# Redesigning a nanobody against a YjjG-family nucleotidase

The target was a noncanonical pyrimidine nucleotidase of the YjjG family from Chitinophagaceae, and the sequence used may be one domain of it. The nanobody's site covered a helical surface and an adjoining loop, where hydrophobic side chains lay among positively charged and polar ones.

Target sequence: MHDRYRYLFFDLDHTLWDFEKNSVQTLMVMYDQLGLKQLGIEDFDDFNAVYHQINDKLWDRFRKGLLSREELRWKRMFQTLIHYRIYDQQRARDMSELYLEILPTQNHLFPHTKEVLEYCSYKKYELHLITNGFELTQLQKLKN

Starting nanobody: EVQLVESGGGLVQAGGSLRLSCVASGITLEDRLVAWYRQPPGNERDWVATIEGDRTEYADSVKGRFTVSRDNAKNTLYLQMNSLEPEDTATYYCWDKEEDIWGQGTLVTVSS

Predicted structure:
């Protein structure tokens, strides 16, 4: 009996690593560390919602080639601040750097991710990751 | 094509005044969020003033000295700068939020 190819492809950000939960936690740490409440952003849940709406829009423009990676990285913070009448470009750039430093240190996994990976390894599947994020950030997620 | 063109910069002595203009084409400035920024030599671009409808907002460093306004008939944004100080020396840019577009800038030099 010939062995068949046994390949499984996993979406890193939406199947194994809980990107949404880790993104929210990252924003919460940043919100507290930068004192965004004192700057007039009174409600974290509102901040989180505004950020994600803007981030989704800018990712769509990036996928269509209308926005560079570097522009996406800091402009999502800038556009979010503009919503709260904070017009400081440097603050937006600093927030982008902090966000990218904190995000990969978050390690919330979907339930049973470790057990599923161990089972697939035990059954000798070849495991492959699919990712659509920034390369440096994705490498740090895997290290953690 | 959407364009913003600044003018009115120049050399002025401390205590003097200038009025900058930003003429828009391809968009109508009425009811849009538009802003003035400035970039001092060797420094990053700093926010100066914002206008949206009837609402105006100013950076603390220019409050009381600068006035932003809009002439809808001319589709032009203005920045009236009074009591100029050497620290106001910069290239001044107008910015439209919706299109995310900048003008080329106009240089203001304030001599002591």
């Amino acid at each position: 009996m010939h062995d068949r190819y046994r390949y499984l492809f996993f979406d890193l950000d939406h199947t194994l690593w809980d990107f949404e939960k880790n993104s929210v936690q990252t924003l919460m740490v940043m919100y507290d560390q930068l004192g965004l409440k004192q700057l007039g952003i009174e409600d974290f849940d509102d901040f989180n919602a505004v950020y994600h709406q803007i981030n989704d829009k800018l990712w769509d423009r990036f996928r269509k080639g209308l926005l560079s990676r570097e522009e996406l990285r800091w402009k999502r913070m800038f556009q979010t601040l503009i919503h709260y009448r904070i017009y400081d470009q440097q603050r937006a750039r600093d927030m982008s750097e902090l966000y990218l430093e904190i995000l990969p240190t978050q390690n919330h996994l979907f339930p049973h991710t470790k057990e599923v990976l161990e089972y697939c390894s035990y059954k000798k599947y070849e495991l492959h990751l699919i990712t659509n994020g920034f390369e440096l950030t994705q490498l740090q997620k895997l290290k953690n | 094509e959407v364009q913003l063109v600044e003018s009115g910069g120049g050399l002025v002595q401390a205590g003097g005044s200038l009025r900058l203009s930003c003429v828009a084409s391809g968009i109508t400035l009425e009811d849009r969020l538009v802003a003035w920024y400035r970039q001092p030599p060797g420094n990053e671009r700093d926010w100066v003033a914002t206008i949206e409808g009837d609402r105006t907002e100013y950076a603390d460093s220019v409050k009381g000295r600068f006035t932003v306004s809009r002439d809808n008939a001319k589709n032009t944004l203005y920045l009236q700068m009074n009591s100029l100080e050497p620290e106001d020396t910069a290239t001044y840019y107008c910015w439209d939020k919706e299109e995310d577009i900048w003008g080329q800038g106009t240089l203001v030099t304030v001599s002591s």

Nothing was measured in an experiment; all structures and binding effects were computed predictions. Residues are numbered sequentially along each chain, without an antibody numbering scheme.

In the starting model, the binder's L33, W47, T50 and E57 surrounded target Y87, whose backbone formed a hydrogen bond with binder Y37. The second binding loop, CDR2, also met target R85. In CDR3, W95 rested against target F78 and I82, K97 touched target I82, and D100 paired with target K75. Framework W102 lay against target Q89. This design served as the first lead.

## Mutant 1: E52D and D100G

The pair E52D, in CDR2, and D100G, in CDR3, was predicted to be severely damaging. Binder E52 had only grazed target R85, while D100 had formed a salt bridge with target K75. The mutant could not be placed reliably on the target, so its contacts were unknown. Glycine offers no side chain and may have loosened CDR3, but its effect could not be separated from that of shortening residue 52. Neither change was kept.

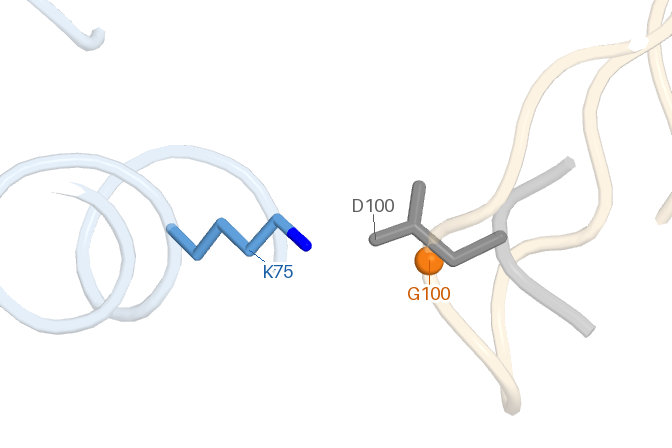
D100G beside target K75, with the old side chain in gray, the new residue in orange and the target in blue. Throughout, dashed lines are the polar contacts of just the one model drawn; a bond that most other predictions lack is treated as absent in the text.

## Mutant 2: K97H

K97H, in CDR3, was expected to reduce affinity greatly. The lysine had leaned on target I82, and with histidine no dependable binding arrangement emerged. A rigid ring may fit poorly where a slender, flexible chain had lain. The starting design remained the current lead.

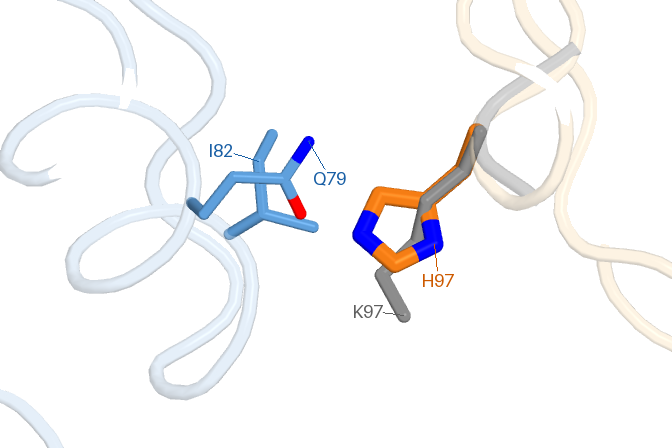
K97H near target Q79 and I82, with the mutant laid onto the earlier design's pose.

## Mutant 3: R55V and K97L

With R55V in CDR2 and K97L in CDR3, the nanobody was predicted to bind more weakly. Binder R55 had lain against target R85 despite their shared positive charge, and K97 against target I82. Valine removed that repulsion and leucine offered a hydrophobic partner for isoleucine, but the modelled complex was too uncertain to show why the pair fell short. Both changes were dropped.

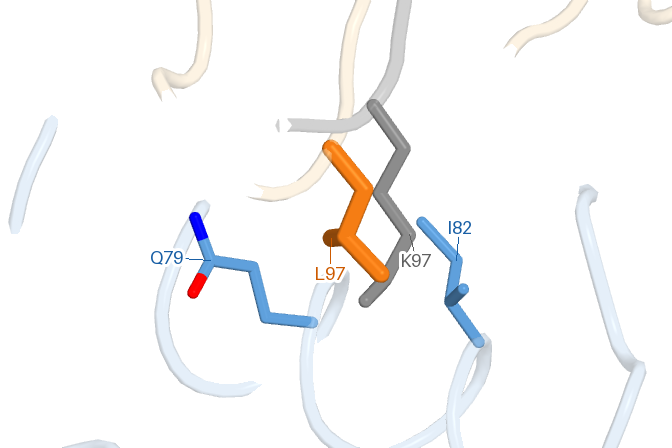
K97L with target Q79 and I82.

## Mutant 4: K97N and E99N

Together, the CDR3 changes K97N and E99N were predicted to be advantageous. Binder N97 kept the contact with target I82 and added a hydrogen bond to target Q79, a natural pairing because amides can both donate and accept such bonds. Residue 99 had no lasting contact before or after. The new bond was a plausible cause, though neither change was tested alone. This mutant became the current lead.

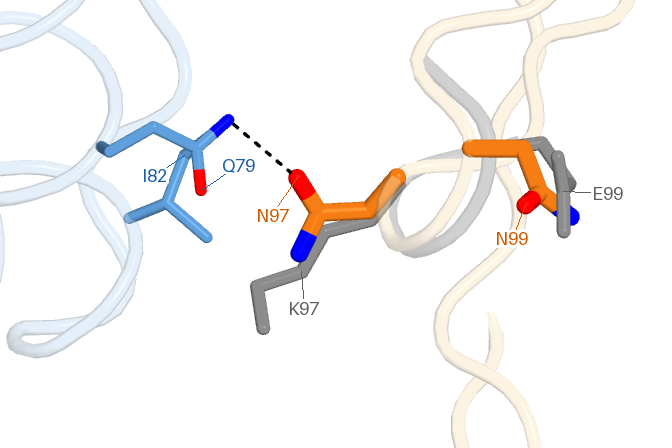
K97N and E99N with target Q79 and I82.

## Mutant 5: L33I and R55E

Combining L33I in CDR1 with R55E in CDR2 was expected to reduce affinity sharply. Binder L33 had touched target Y87, and R55 had touched target R85. Glutamate might in principle attract that arginine, but the mutant found no convincing placement. Isoleucine branches nearer the backbone than leucine and may have disturbed the packing, although either change could have been responsible. The current lead stood.

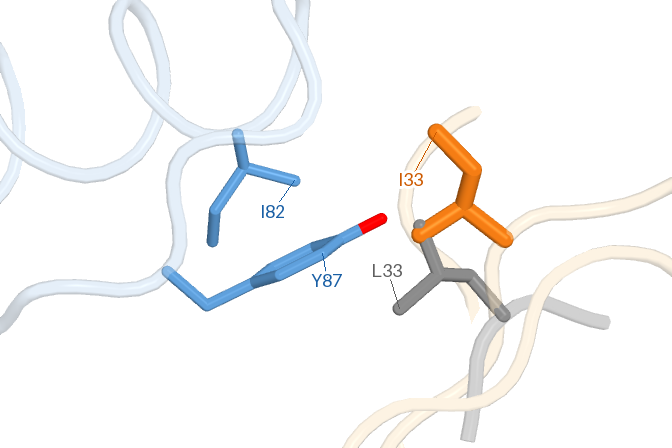
L33I with target I82 and Y87.

## Mutant 6: L33V and R55N

A mutant carrying L33V and R55N was predicted to bind far more weakly. Its position on the target was again unresolved. Both side chains were shorter and may have lost their reach toward target Y87 and R85, respectively. As in mutants 3 and 5, removing the like-charge pair did not ensure a gain, and the changes were discarded.

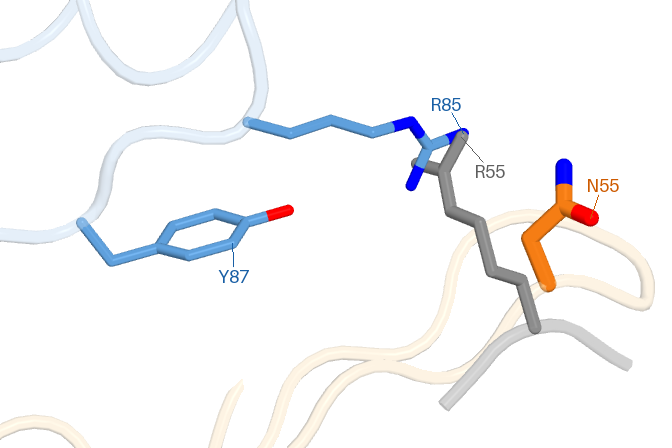
R55N with target R85 and Y87.

## Mutant 7: E57D

E57D, in CDR2, was expected to enhance affinity. In the current lead, E57 had touched target R85 and hydrogen-bonded to target Y87. Aspartate kept that bond, settled against the tyrosine and formed a salt bridge with the arginine, although binder N97 lost its contact with target I82. Being one carbon shorter probably positioned the acid better against this target loop. The change was carried forward.

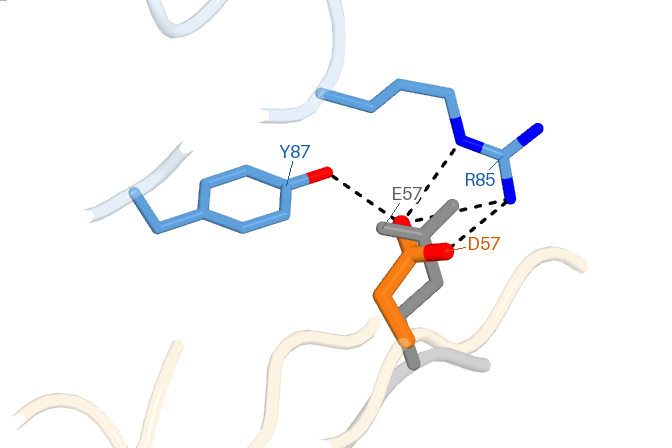
E57D with target R85 and Y87.

## Mutant 8: D31G and D100P

With D31G in CDR1 and D100P in CDR3, the nanobody was predicted to bind more tightly. Residue 31 made no consistent contact in either form. Binder D100 had paired with target K75 but also sat near the negatively charged target E71. Proline instead nestled against target L58, K75 and Q79, and its backbone hydrogen-bonded to that lysine.

Elsewhere, binder L33 moved from target Y87 to I82, binder Y37 gained packing against target F78 and Y87, and binder N97 lost a hydrogen bond to target Q79. Proline probably helped by relieving repulsion and presenting a compact, rigid surface, though a contribution from G31 could not be excluded. Both changes joined the current lead.

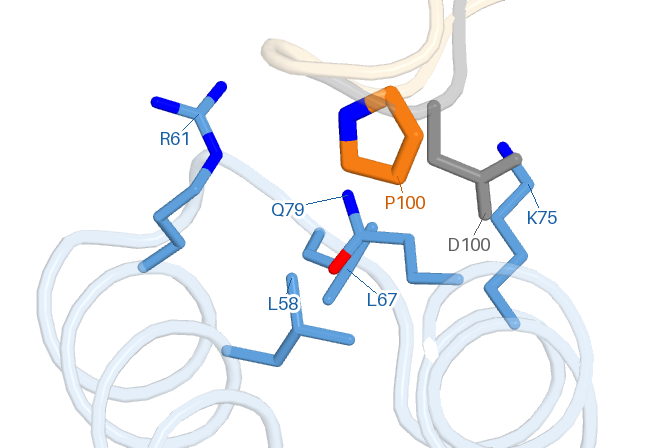
D100P among target L58, R61, L67, K75 and Q79, with the old binder laid onto the new pose.

## Mutant 9: I101V

The CDR3 change I101V was predicted to be highly damaging. Binder I101 had merely brushed target K75, and valine held no stable contact, yet the nanobody shifted on the target. Binder L33 returned from target I82 to Y87, Y37 traded its packing on target F78 and Y87 for Q89, and N97 regained its bond to target Q79. Isoleucine may therefore have supported the loop's shape indirectly. The current lead kept I101.

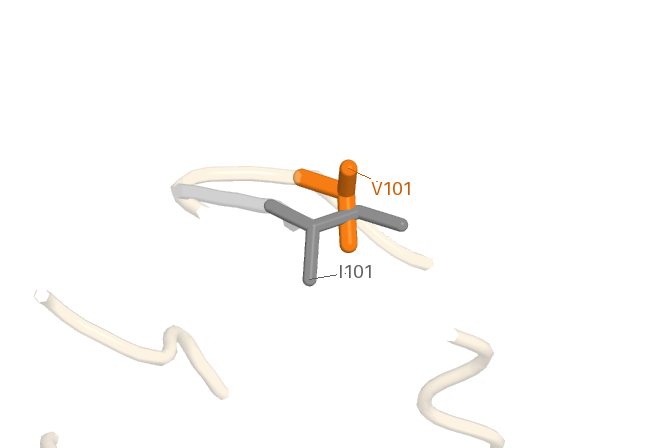
I101V, with the old binder laid onto the new pose and no target residue close enough to draw.

## Mutant 10: N99A and I101Q

N99A and I101Q, both in CDR3, were expected to reduce affinity substantially. In the current lead, N99 hydrogen-bonded to target R61 through both side chain and backbone, while I101 skimmed target K75. Neither replacement engaged the target steadily. Binder Y37, R45 and W95 also lost packing against target Y87, Q89 and K75, respectively. Lost bonds and an altered loop may both have contributed, and the pair was set aside.

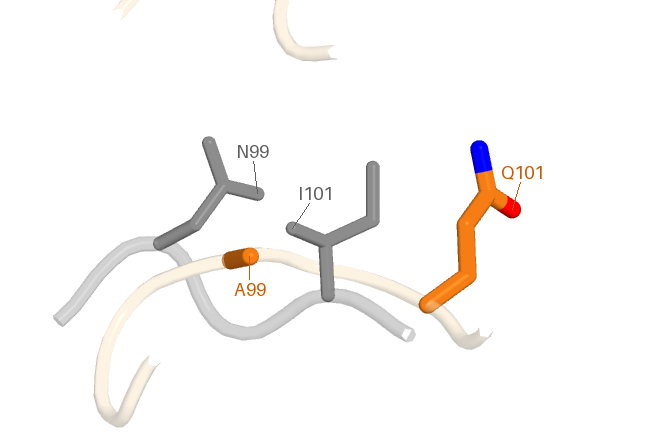
N99A and I101Q, with the old binder laid onto the new pose and no target residue near enough to show.

## Mutant 11: R55Y and N99L

Pairing R55Y in CDR2 with N99L in CDR3 was predicted to be damaging. Binder Y55 stayed against target R85 and hydrogen-bonded to target Y87, but binder D57 lost its hold on that tyrosine. L99, lacking an amide side chain, kept only the backbone bond to target R61. Binder E98 gained a backbone bond to target K57, while P100 parted from target L58. The new bonds apparently did not repay the losses, and the current lead was unchanged.

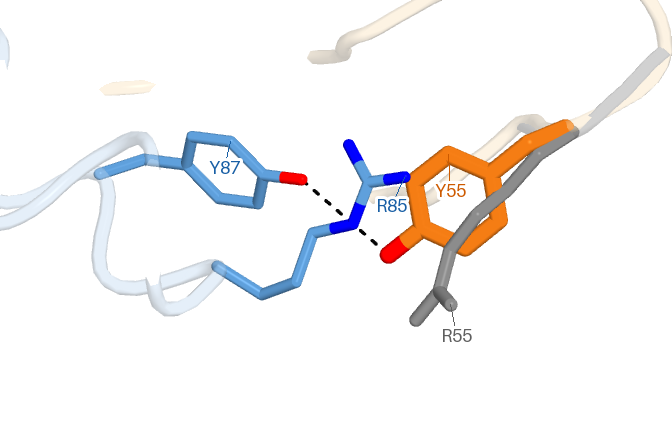
R55Y with target R85 and Y87.

## Mutant 12: N97V and P100D

With N97V and P100D in CDR3, the nanobody was predicted to bind much more weakly. N97 had touched target I82 and bonded to target Q79 through its backbone, and P100 had fitted against target L58, K75 and Q79. No trustworthy complex was obtained. Restoring aspartate presumably sacrificed proline's fit, though valine's branching may also have strained the loop. Neither change was adopted.

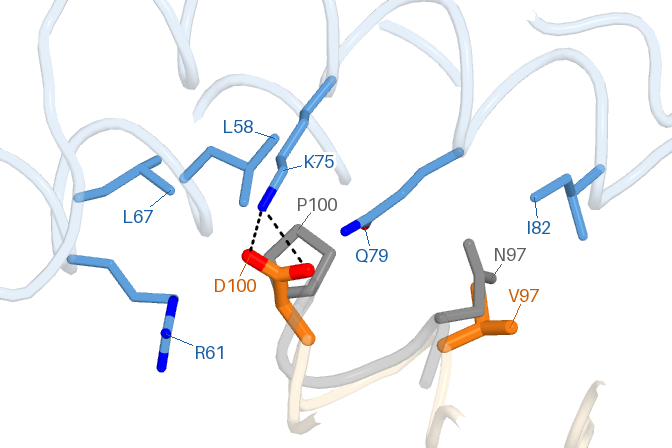
P100D and N97V with target L58, R61, L67, K75, Q79 and I82.

## Mutant 13: L33I and D57G

L33I in CDR1 plus D57G in CDR2 was predicted to be very damaging. Binder L33 had rested on target I82, and D57 had packed against and hydrogen-bonded to target Y87. Glycine could not supply those side-chain interactions, but without a reliable model of the complex the blame could not be divided. The current lead was retained.

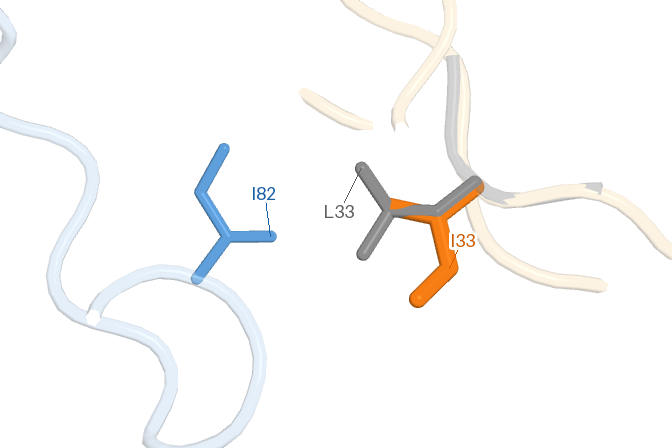
L33I near target I82, with the mutant laid onto the earlier design's pose.

## Mutant 14: T50R and I101V

T50R in CDR2, together with I101V in CDR3, was expected to reduce affinity markedly. T50 had sat against target Y87 and I101 had just reached target K75; the mutant's placement was uncertain. Arginine might have crowded the tyrosine or repelled target R85. However, I101V had already fared very poorly alone, so this said little about T50R. Both were rejected.

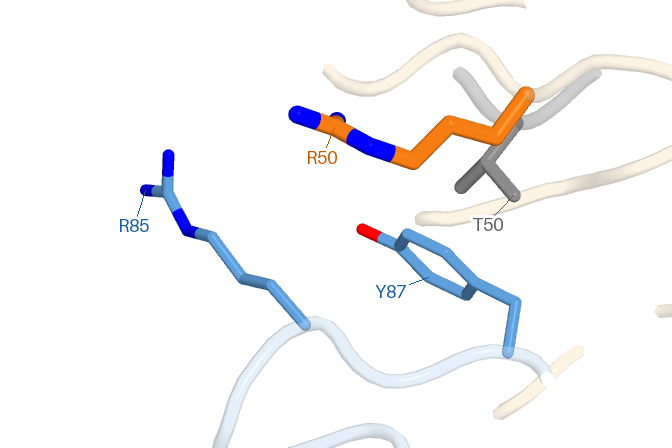
T50R with target R85 and Y87.

## Mutant 15: P100W

The CDR3 mutant P100W was predicted to bind more weakly. Tryptophan still touched target K75 and Q79 and reached target W74 and F78, but lost target L58 and the backbone bond to K75. Binder L33 slipped from target I82 to Y87, Y37 exchanged target F78 for Q89, R45 left target Q89, and N97 regained its bond to target Q79. The bulky ring seemed to gain contact at the expense of the surrounding fit, and proline stayed.

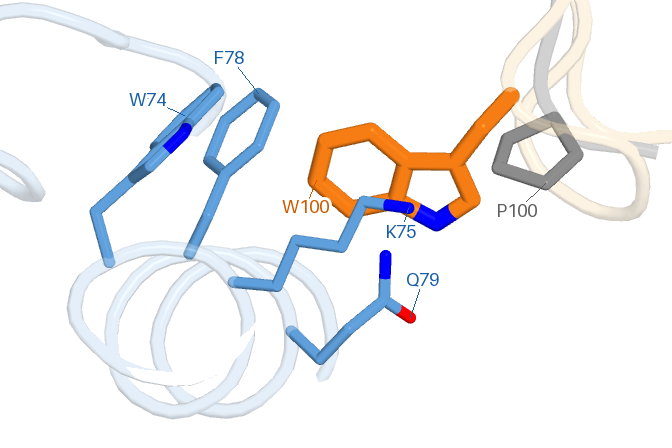
P100W among target W74, K75, F78 and Q79, with the old binder laid onto the new pose.

## The final design

Mutant 8 was the best overall, carrying D31G, E57D, K97N, E99N and D100P. It was predicted to bind far more tightly than the starting nanobody, with moderate confidence in the modelled interface.

Final nanobody: EVQLVESGGGLVQAGGSLRLSCVASGITLEGRLVAWYRQPPGNERDWVATIEGDRTDYADSVKGRFTVSRDNAKNTLYLQMNSLEPEDTATYYCWDNENPIWGQGTLVTVSS

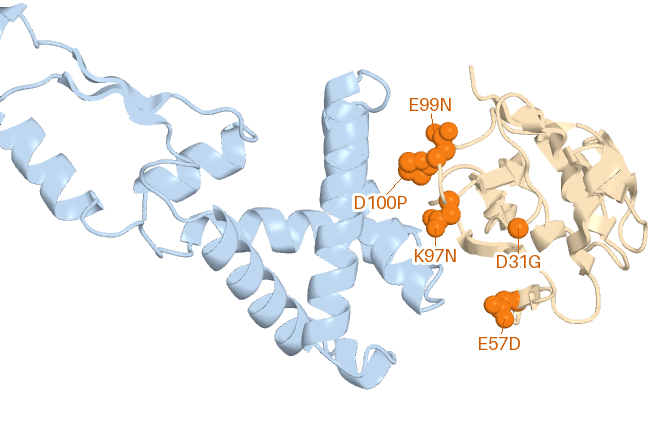
The final complex, with the target in pale blue, the binder in pale orange and side chains that differ from the start as orange spheres.

## What this target wants from a binder

The predictions favored an aromatic and hydrophobic core. Binder Y37, W47 and T50 enclosed target Y87, while L33, Y37, W95 and W102 covered the patch formed by target W74, F78 and I82. These binder aromatics were never varied, so their importance was inferred from contacts alone.

Around that core, the predictions favored short side chains on the binder: aspartate at 57 for target Y87, asparagine at 97 beside target Q79 and I82, asparagine at 99 for target R61, and proline at 100 against target L58, K75 and Q79.

Single changes argued against histidine at binder position 97, tryptophan at 100 and valine at 101, even though I101 hardly met the target. Replacing binder L33 or R55 never gave a predicted gain, though each was only changed alongside another residue. The predictions thus favored keeping both, despite the like charge that R55 faced on the target.